# Side-chain replacements in a minibinder for an iron-sulfur cluster assembly accessory protein

The target is an iron-sulfur cluster assembly accessory protein from Ectothiorhodospiraceae.

Target sequence: MNTTAIESSTPTSSAQVPEADRVRATDKATRHILKQMESDPSAIGFRLEVKRTGCSGWMYVVDLVREARDDDMIFGVGGGLDIYVDEKSFSFVHGTEIDFVSEGLTRQLVFNNPNVTAECGCGESFSI

Starting binder, the first baseline: SRRYYLSPKGLKAMQREMMREMRKAGVPDSEIEKHLLKVMEIYGVSPEAGMEEFERILEKYRRQ

Computed backbone of the complex, before any changes:
Amino acid sequence: MNTTAIESSTPTSSAQVPEADRVRATDKATRHILKQMESDPSAIGFRLEVKRTGCSGWMYVVDLVREARDDDMIFGVGGGLDIYVDEKSFSFVHGTEIDFVSEGLTRQLVFNNPNVTAECGCGESFSI
Amino acid sequence: SRRYYLSPKGLKAMQREMMREMRKAGVPDSEIEKHLLKVMEIYGVSPEAGMEEFERILEKYRRQ
Repeated sequence: MNTTAIESSTPTSSAQVPEADRVRATDKATRHILKQMESDPSAIGFRLEVKRTGCSGWMYVVDLVREARDDDMIFGVGGGLDIYVDEKSFSFVHGTEIDFVSEGLTRQLVFNNPNVTAECGCGESFSI
Repeated sequence: SRRYYLSPKGLKAMQREMMREMRKAGVPDSEIEKHLLKVMEIYGVSPEAGMEEFERILEKYRRQ
């Protein structure tokens, strides 16, 4: 609706996001996240954000979602799981595939982000 | 329920450094993997707490 550009506070639909820019998850990651959501029956999804670290890097921050924010983009990734990404975070994480890796000493979610161009020893910079 | 994750490259670099420090502190090779996994589990919930646990492990073995 165009009412002199007054009303645009509703969450942004992800339906128009190009496939290459969508946030996705593998089946393994989806199962892992859904298991974590069992701890809170009121959870409706999983939020992906980025945060500056104390060493000038970035890390991925995830949390359960109980209520959408006005600037959320919502990505269905299978298994009934919805990934919530606010507008600011989407600028950094568009196109990310969330995986779950159990190789060697790594047994956790990993975030394969095509926008990463460099990293420090405790984190990484994004290409924006 | 908030969790923190490093990038794949950052995670591997941190794990390599922690394993090197554990070996220097005298942690037996047979114990390094379990200690590292525990530290990383805590780190994912609280980076500060994870680093504290890592230092606690180093200090424990240095005293022996």

All structures and binding outcomes here are computed predictions, not measurements.

## 1. Position 44

What does G to A at position 44 do to predicted binding?

Result: It greatly enhances it, and this candidate becomes the baseline. Neither residue, in the binder's second helix, holds a consistent target contact, but binder P8 now meets target F111 and binder L37 meets target R107. Alanine favors helices more than glycine does, so it may steady this segment.

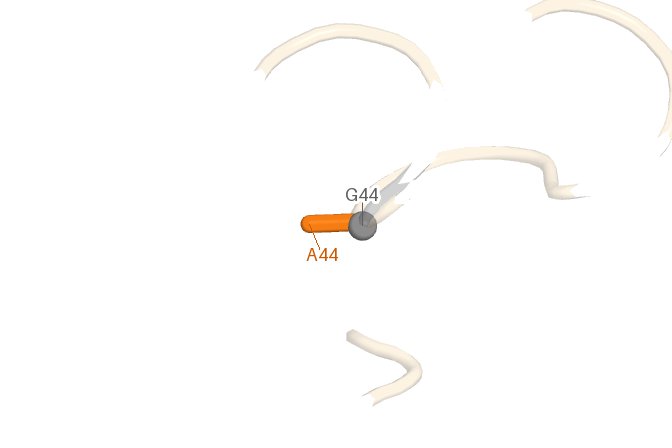
G to A at position 44, with the old side chain gray and the new orange; target residues, blue in close-ups, are too distant to appear. Each close-up shows one of several predicted models, with close polar atoms joined by dashes; some don't hold up in repeat predictions, and the text doesn't count them.

## 2. Positions 3 and 41

Would R to N at position 3 with E to D at position 41 make a stronger or weaker candidate?

Result: Stronger, by prediction, and both replacements are kept. The binder shifts, and position 3, in its opening loop, gives up a backbone hydrogen bond to target V62. In the second helix, where E41 has no lasting partner, D41 forms a salt bridge with target R107 and a backbone hydrogen bond to target H32. The shorter acid may fit better, though this comparison cannot separate the replacements.

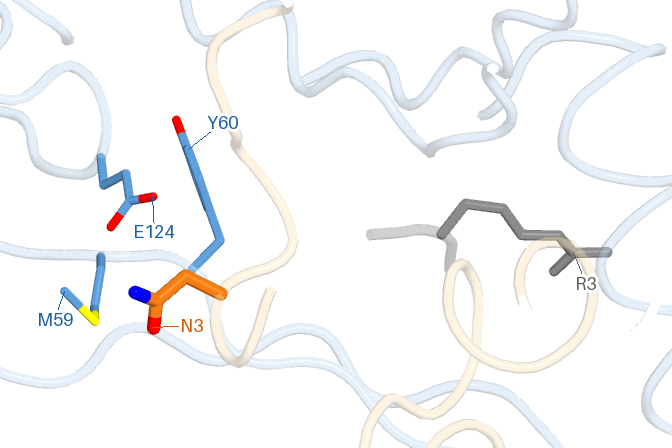
R to N at position 3 near target M59, Y60 and E124, with the old binder overlaid on the new pose.

## 3. Position 44

What consequence does A to Y at position 44 have?

Result: Predicted binding becomes much weaker, so alanine stays. A44 lies within grazing distance of target H32, F100, Q108 and their neighbors, whereas the tyrosine candidate cannot be placed reliably. The space probably cannot hold an aromatic ring.

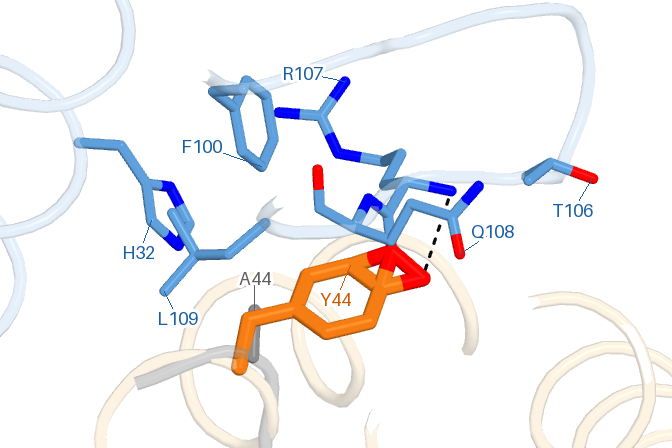
A to Y at position 44 among target H32, F100, R107, Q108 and L109.

## 4. Position 45

Does V to T at position 45 give a binder at least as good as the baseline?

Result: No, it is predicted to fall far short and is dropped. V45, ending the second helix, nestles against target I33, Q36, F46 and L64; threonine loses L64. The side chains are similar in size, so the likely cost is a hydroxyl in a mostly hydrophobic pocket.

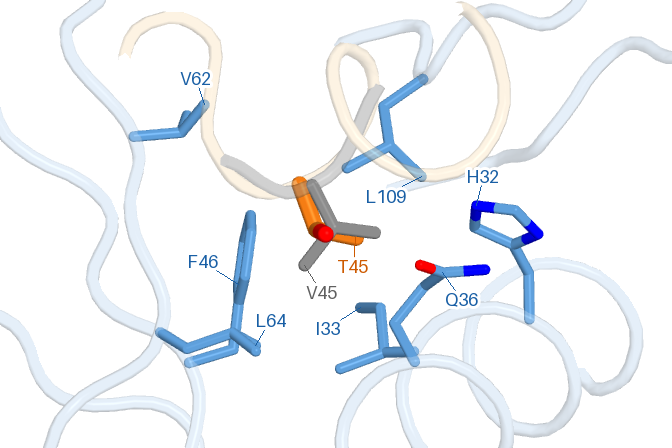
V to T at position 45 beside target I33, Q36, F46 and L64.

## 5. Position 37

Is the binder expected to bind better or worse after L to F at position 37?

Result: Worse, so leucine remains. Both side chains reach from the second helix to target L105 and R107, but binder M40 loses its contact with that arginine. The rigid ring may disturb neighboring packing.

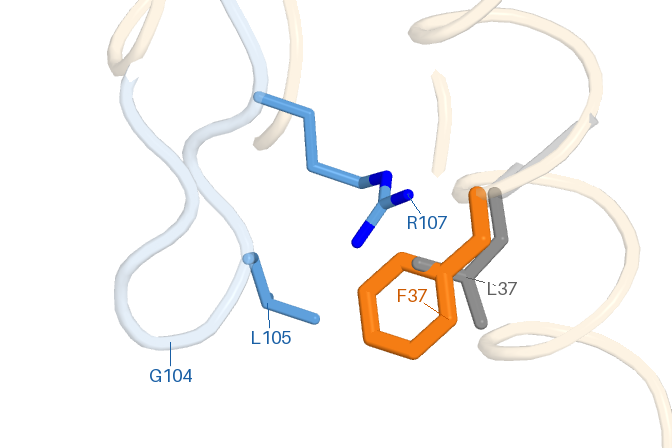
L to F at position 37 near target G104, L105 and R107.

## 6. Position 3

Where does N to R at position 3 land relative to the baseline?

Result: Below it in predicted binding, so asparagine stays. N3 only brushes target Y60, while arginine restores the backbone hydrogen bond to target V62. However, the binder shifts, and its L37 and M40 lose target R107. This reversal shows that N3 helps when D41 is present, perhaps by letting the second helix seat better.

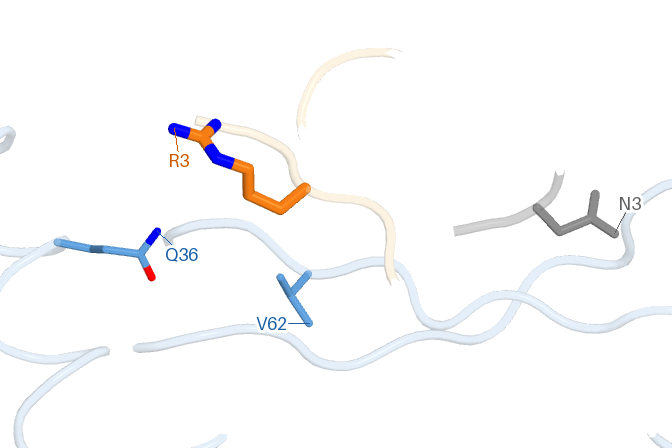
N to R at position 3 near target Q36 and V62, with the old binder overlaid on the new pose.

## 7. Positions 3 and 36

What do N to V at position 3 and L to V at position 36 do to predicted binding?

Result: They severely impair it, and neither is kept. In the baseline, N3 skims target Y60 and L36 rests against target L105; the candidate has no dependable bound arrangement. Valine's branching may suit the second helix poorly, but either replacement could be responsible.

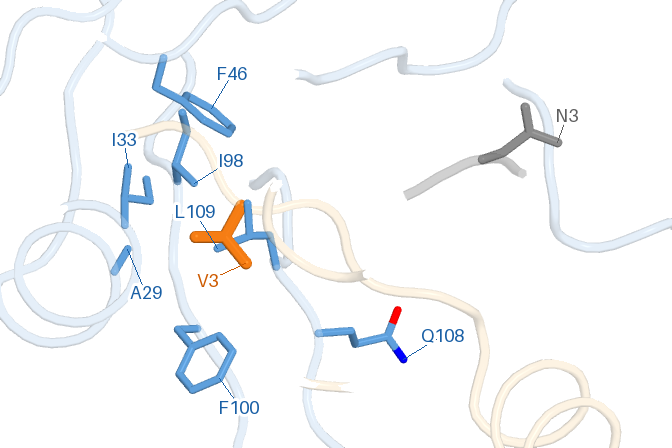
N to V at position 3, with the candidate overlaid on the earlier pose and target I33, F46, F100 and L109 shown.

## 8. Position 11

Would L to M at position 11 make a stronger or weaker candidate?

Result: Stronger, the prediction suggests, and it becomes the baseline. Both side chains touch target Q108 from the first helix, and binder P8 now joins that contact. Flexible, unbranched methionine may let this helix settle more snugly.

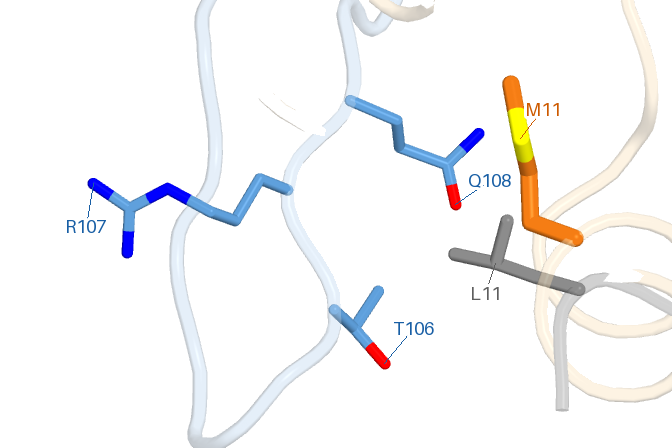
L to M at position 11 beside target T106, R107 and Q108.

## 9. Positions 37 and 45

What follows from L to V at position 37 with V to T at position 45?

Result: Predicted binding becomes weaker, and the baseline stands. V37 keeps target R107 but loses target L105, and T45 again loses target L64. A new hydrogen bond from binder N3 to target D63 apparently does not make up for the reduced hydrophobic packing.

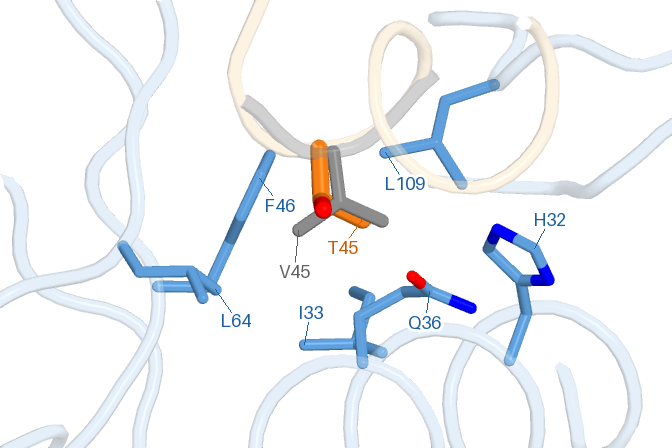
V to T at position 45 among target I33, Q36, F46 and L64.

## 10. Position 36

Does L to F at position 36 meet the bar set by the baseline?

Result: Yes, it is predicted to be about equal, and leucine is retained. Either residue contacts target L105, although binder S7 loses target G123. This second-helix site seems to have room for a larger hydrophobic group.

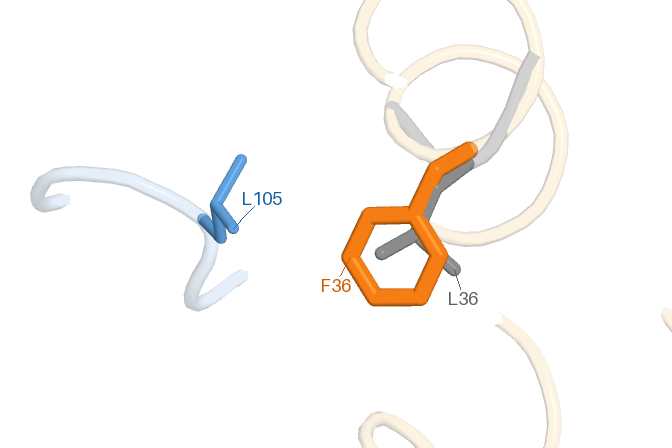
L to F at position 36 beside target L105.

## 11. Position 41

Is modelled binding better or worse after D to P at position 41?

Result: Much worse, so aspartate stays. D41 engages target H32 and R107, while the proline candidate finds no convincing placement. Proline cannot form the salt bridge and probably distorts the helix too.

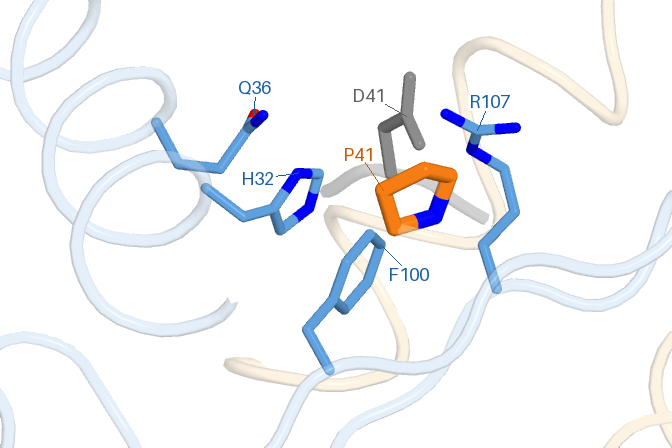
D to P at position 41 near target H32 and R107, with the candidate overlaid on the earlier pose.

## 12. Positions 45 and 47

Where does V to Y at position 45 with P to E at position 47 land against the baseline?

Result: Far below it, as computed, and both are dropped. The binder shifts, with Y45 lying against target H32, K35 and Q36, away from the hydrophobic residues that valine reaches. In the third helix, E47 loses proline's contact with target V62. Excess bulk, added charge or both may be the cause.

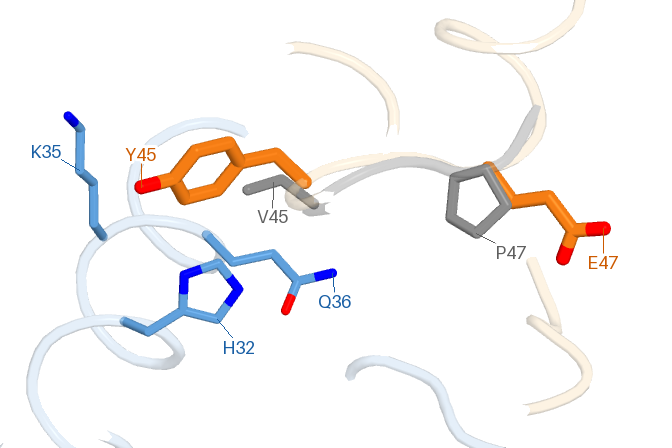
V to Y at position 45 and P to E at position 47, with target H32, K35 and Q36 and the old binder overlaid on the new pose.

## 13. Positions 4 and 41

How do Y to F at position 4 and D to Y at position 41 affect predicted binding?

Result: They sharply impair it, leaving the baseline unchanged. Baseline Y4, in the opening loop, lies against target M59 and V61, and D41 pairs with target R107. The candidate's placement is too uncertain to assign contacts. Losing the acid is a plausible cause, though it is not isolated here.

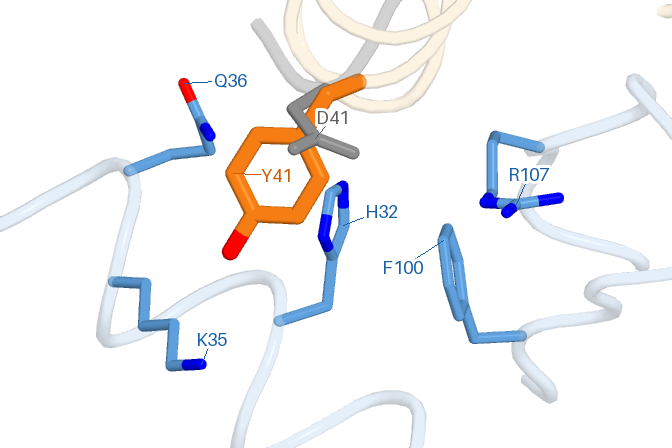
D to Y at position 41 near target H32, Q36, F100 and R107.

## 14. Positions 33 and 41

Would E to I at position 33 with D to S at position 41 be stronger or weaker?

Result: Much weaker in the prediction, and neither is carried forward. Binder I33, in the second helix, preserves glutamate's contact with target L105. Binder S41 keeps the backbone hydrogen bond to target H32 but loses the packing and the salt bridge to target R107. That loss seems the likelier cause, although both positions change together.

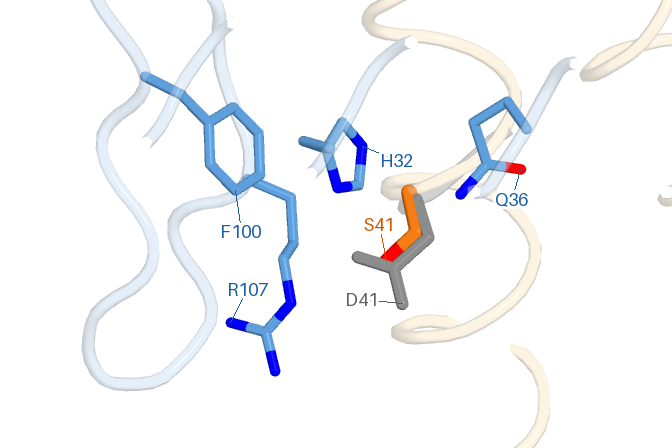
D to S at position 41 with target H32, Q36, F100 and R107.

## 15. Position 42

What is the consequence of I to S at position 42?

Result: Computed binding becomes far weaker, so isoleucine stays. Both residues merely graze target Q36, so direct contacts do not explain this. Farther away, binder Y5 loses its hold on target V62 and L109. Isoleucine may support the binder's own fold from the second helix.

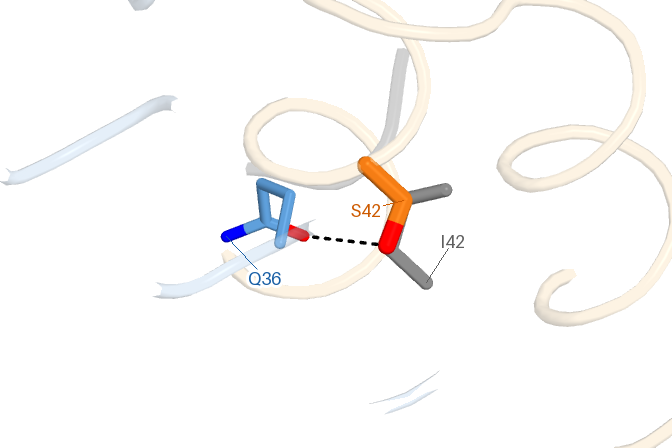
I to S at position 42 near target Q36.

## 16. Positions 1 and 2

With S to P at position 1 and R to P at position 2, is the candidate at least as good as the baseline?

Result: Yes, predicted binding roughly matches, and the baseline is kept. Position 1 has no stable target partner either way, and position 2 trades a faint contact with target R52 for one with target V61. The binder's tip appears to contribute little.

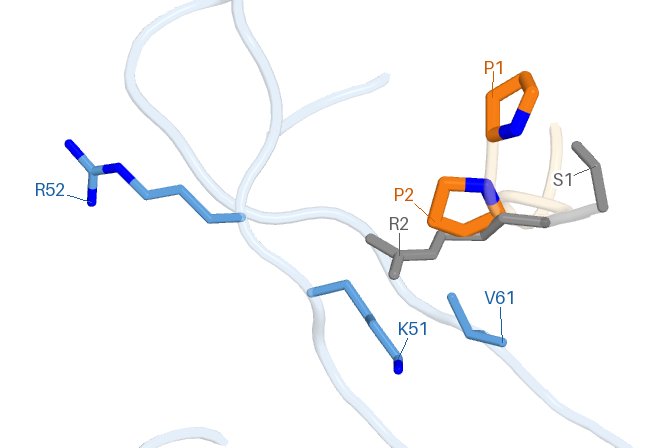
S to P at position 1 and R to P at position 2 near target K51, R52 and V61.

## What the predictions favor

The best design overall carries N3, M11, D41 and A44, and is predicted to bind far better than the start.

Final sequence: SRNYYLSPKGMKAMQREMMREMRKAGVPDSEIEKHLLKVMDIYAVSPEAGMEEFERILEKYRRQ

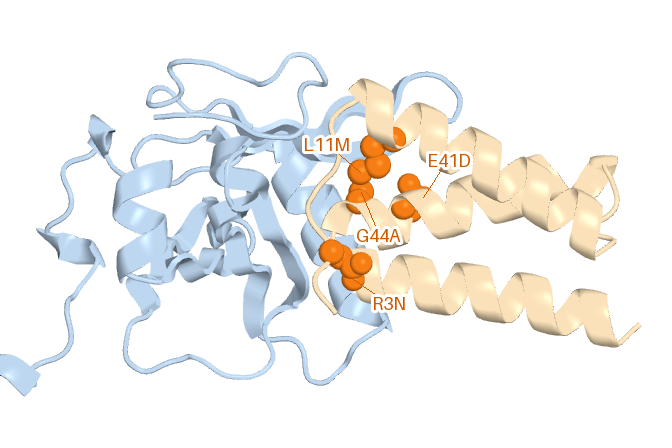
The final complex, with the target pale blue, the binder pale orange and side chains that differ from the start as orange spheres.

Two binder segments carry most of the modelled interface. In the opening loop, aromatic Y4 covers target M59 and V61, Y5 pairs its backbone with target Y60 and contacts target V62, L109 and F111, and S7 hydrogen-bonds to target E124. In the second helix, the predictions favor leucine at 37 against target L105 and R107, aspartate at 41 opposite that arginine, a small alanine at 44, and a compact, nonpolar valine at 45 against target I33, F46 and L64.

In supporting roles, they favor asparagine over arginine at binder position 3, methionine at 11 and isoleucine at 42. Position 36 accepts leucine or phenylalanine, and the first two positions tolerate proline. The predictions argue against aromatic bulk at 37 and 44, and probably at 45, against small polar side chains at 42 and 45, and against giving up the acid at 41.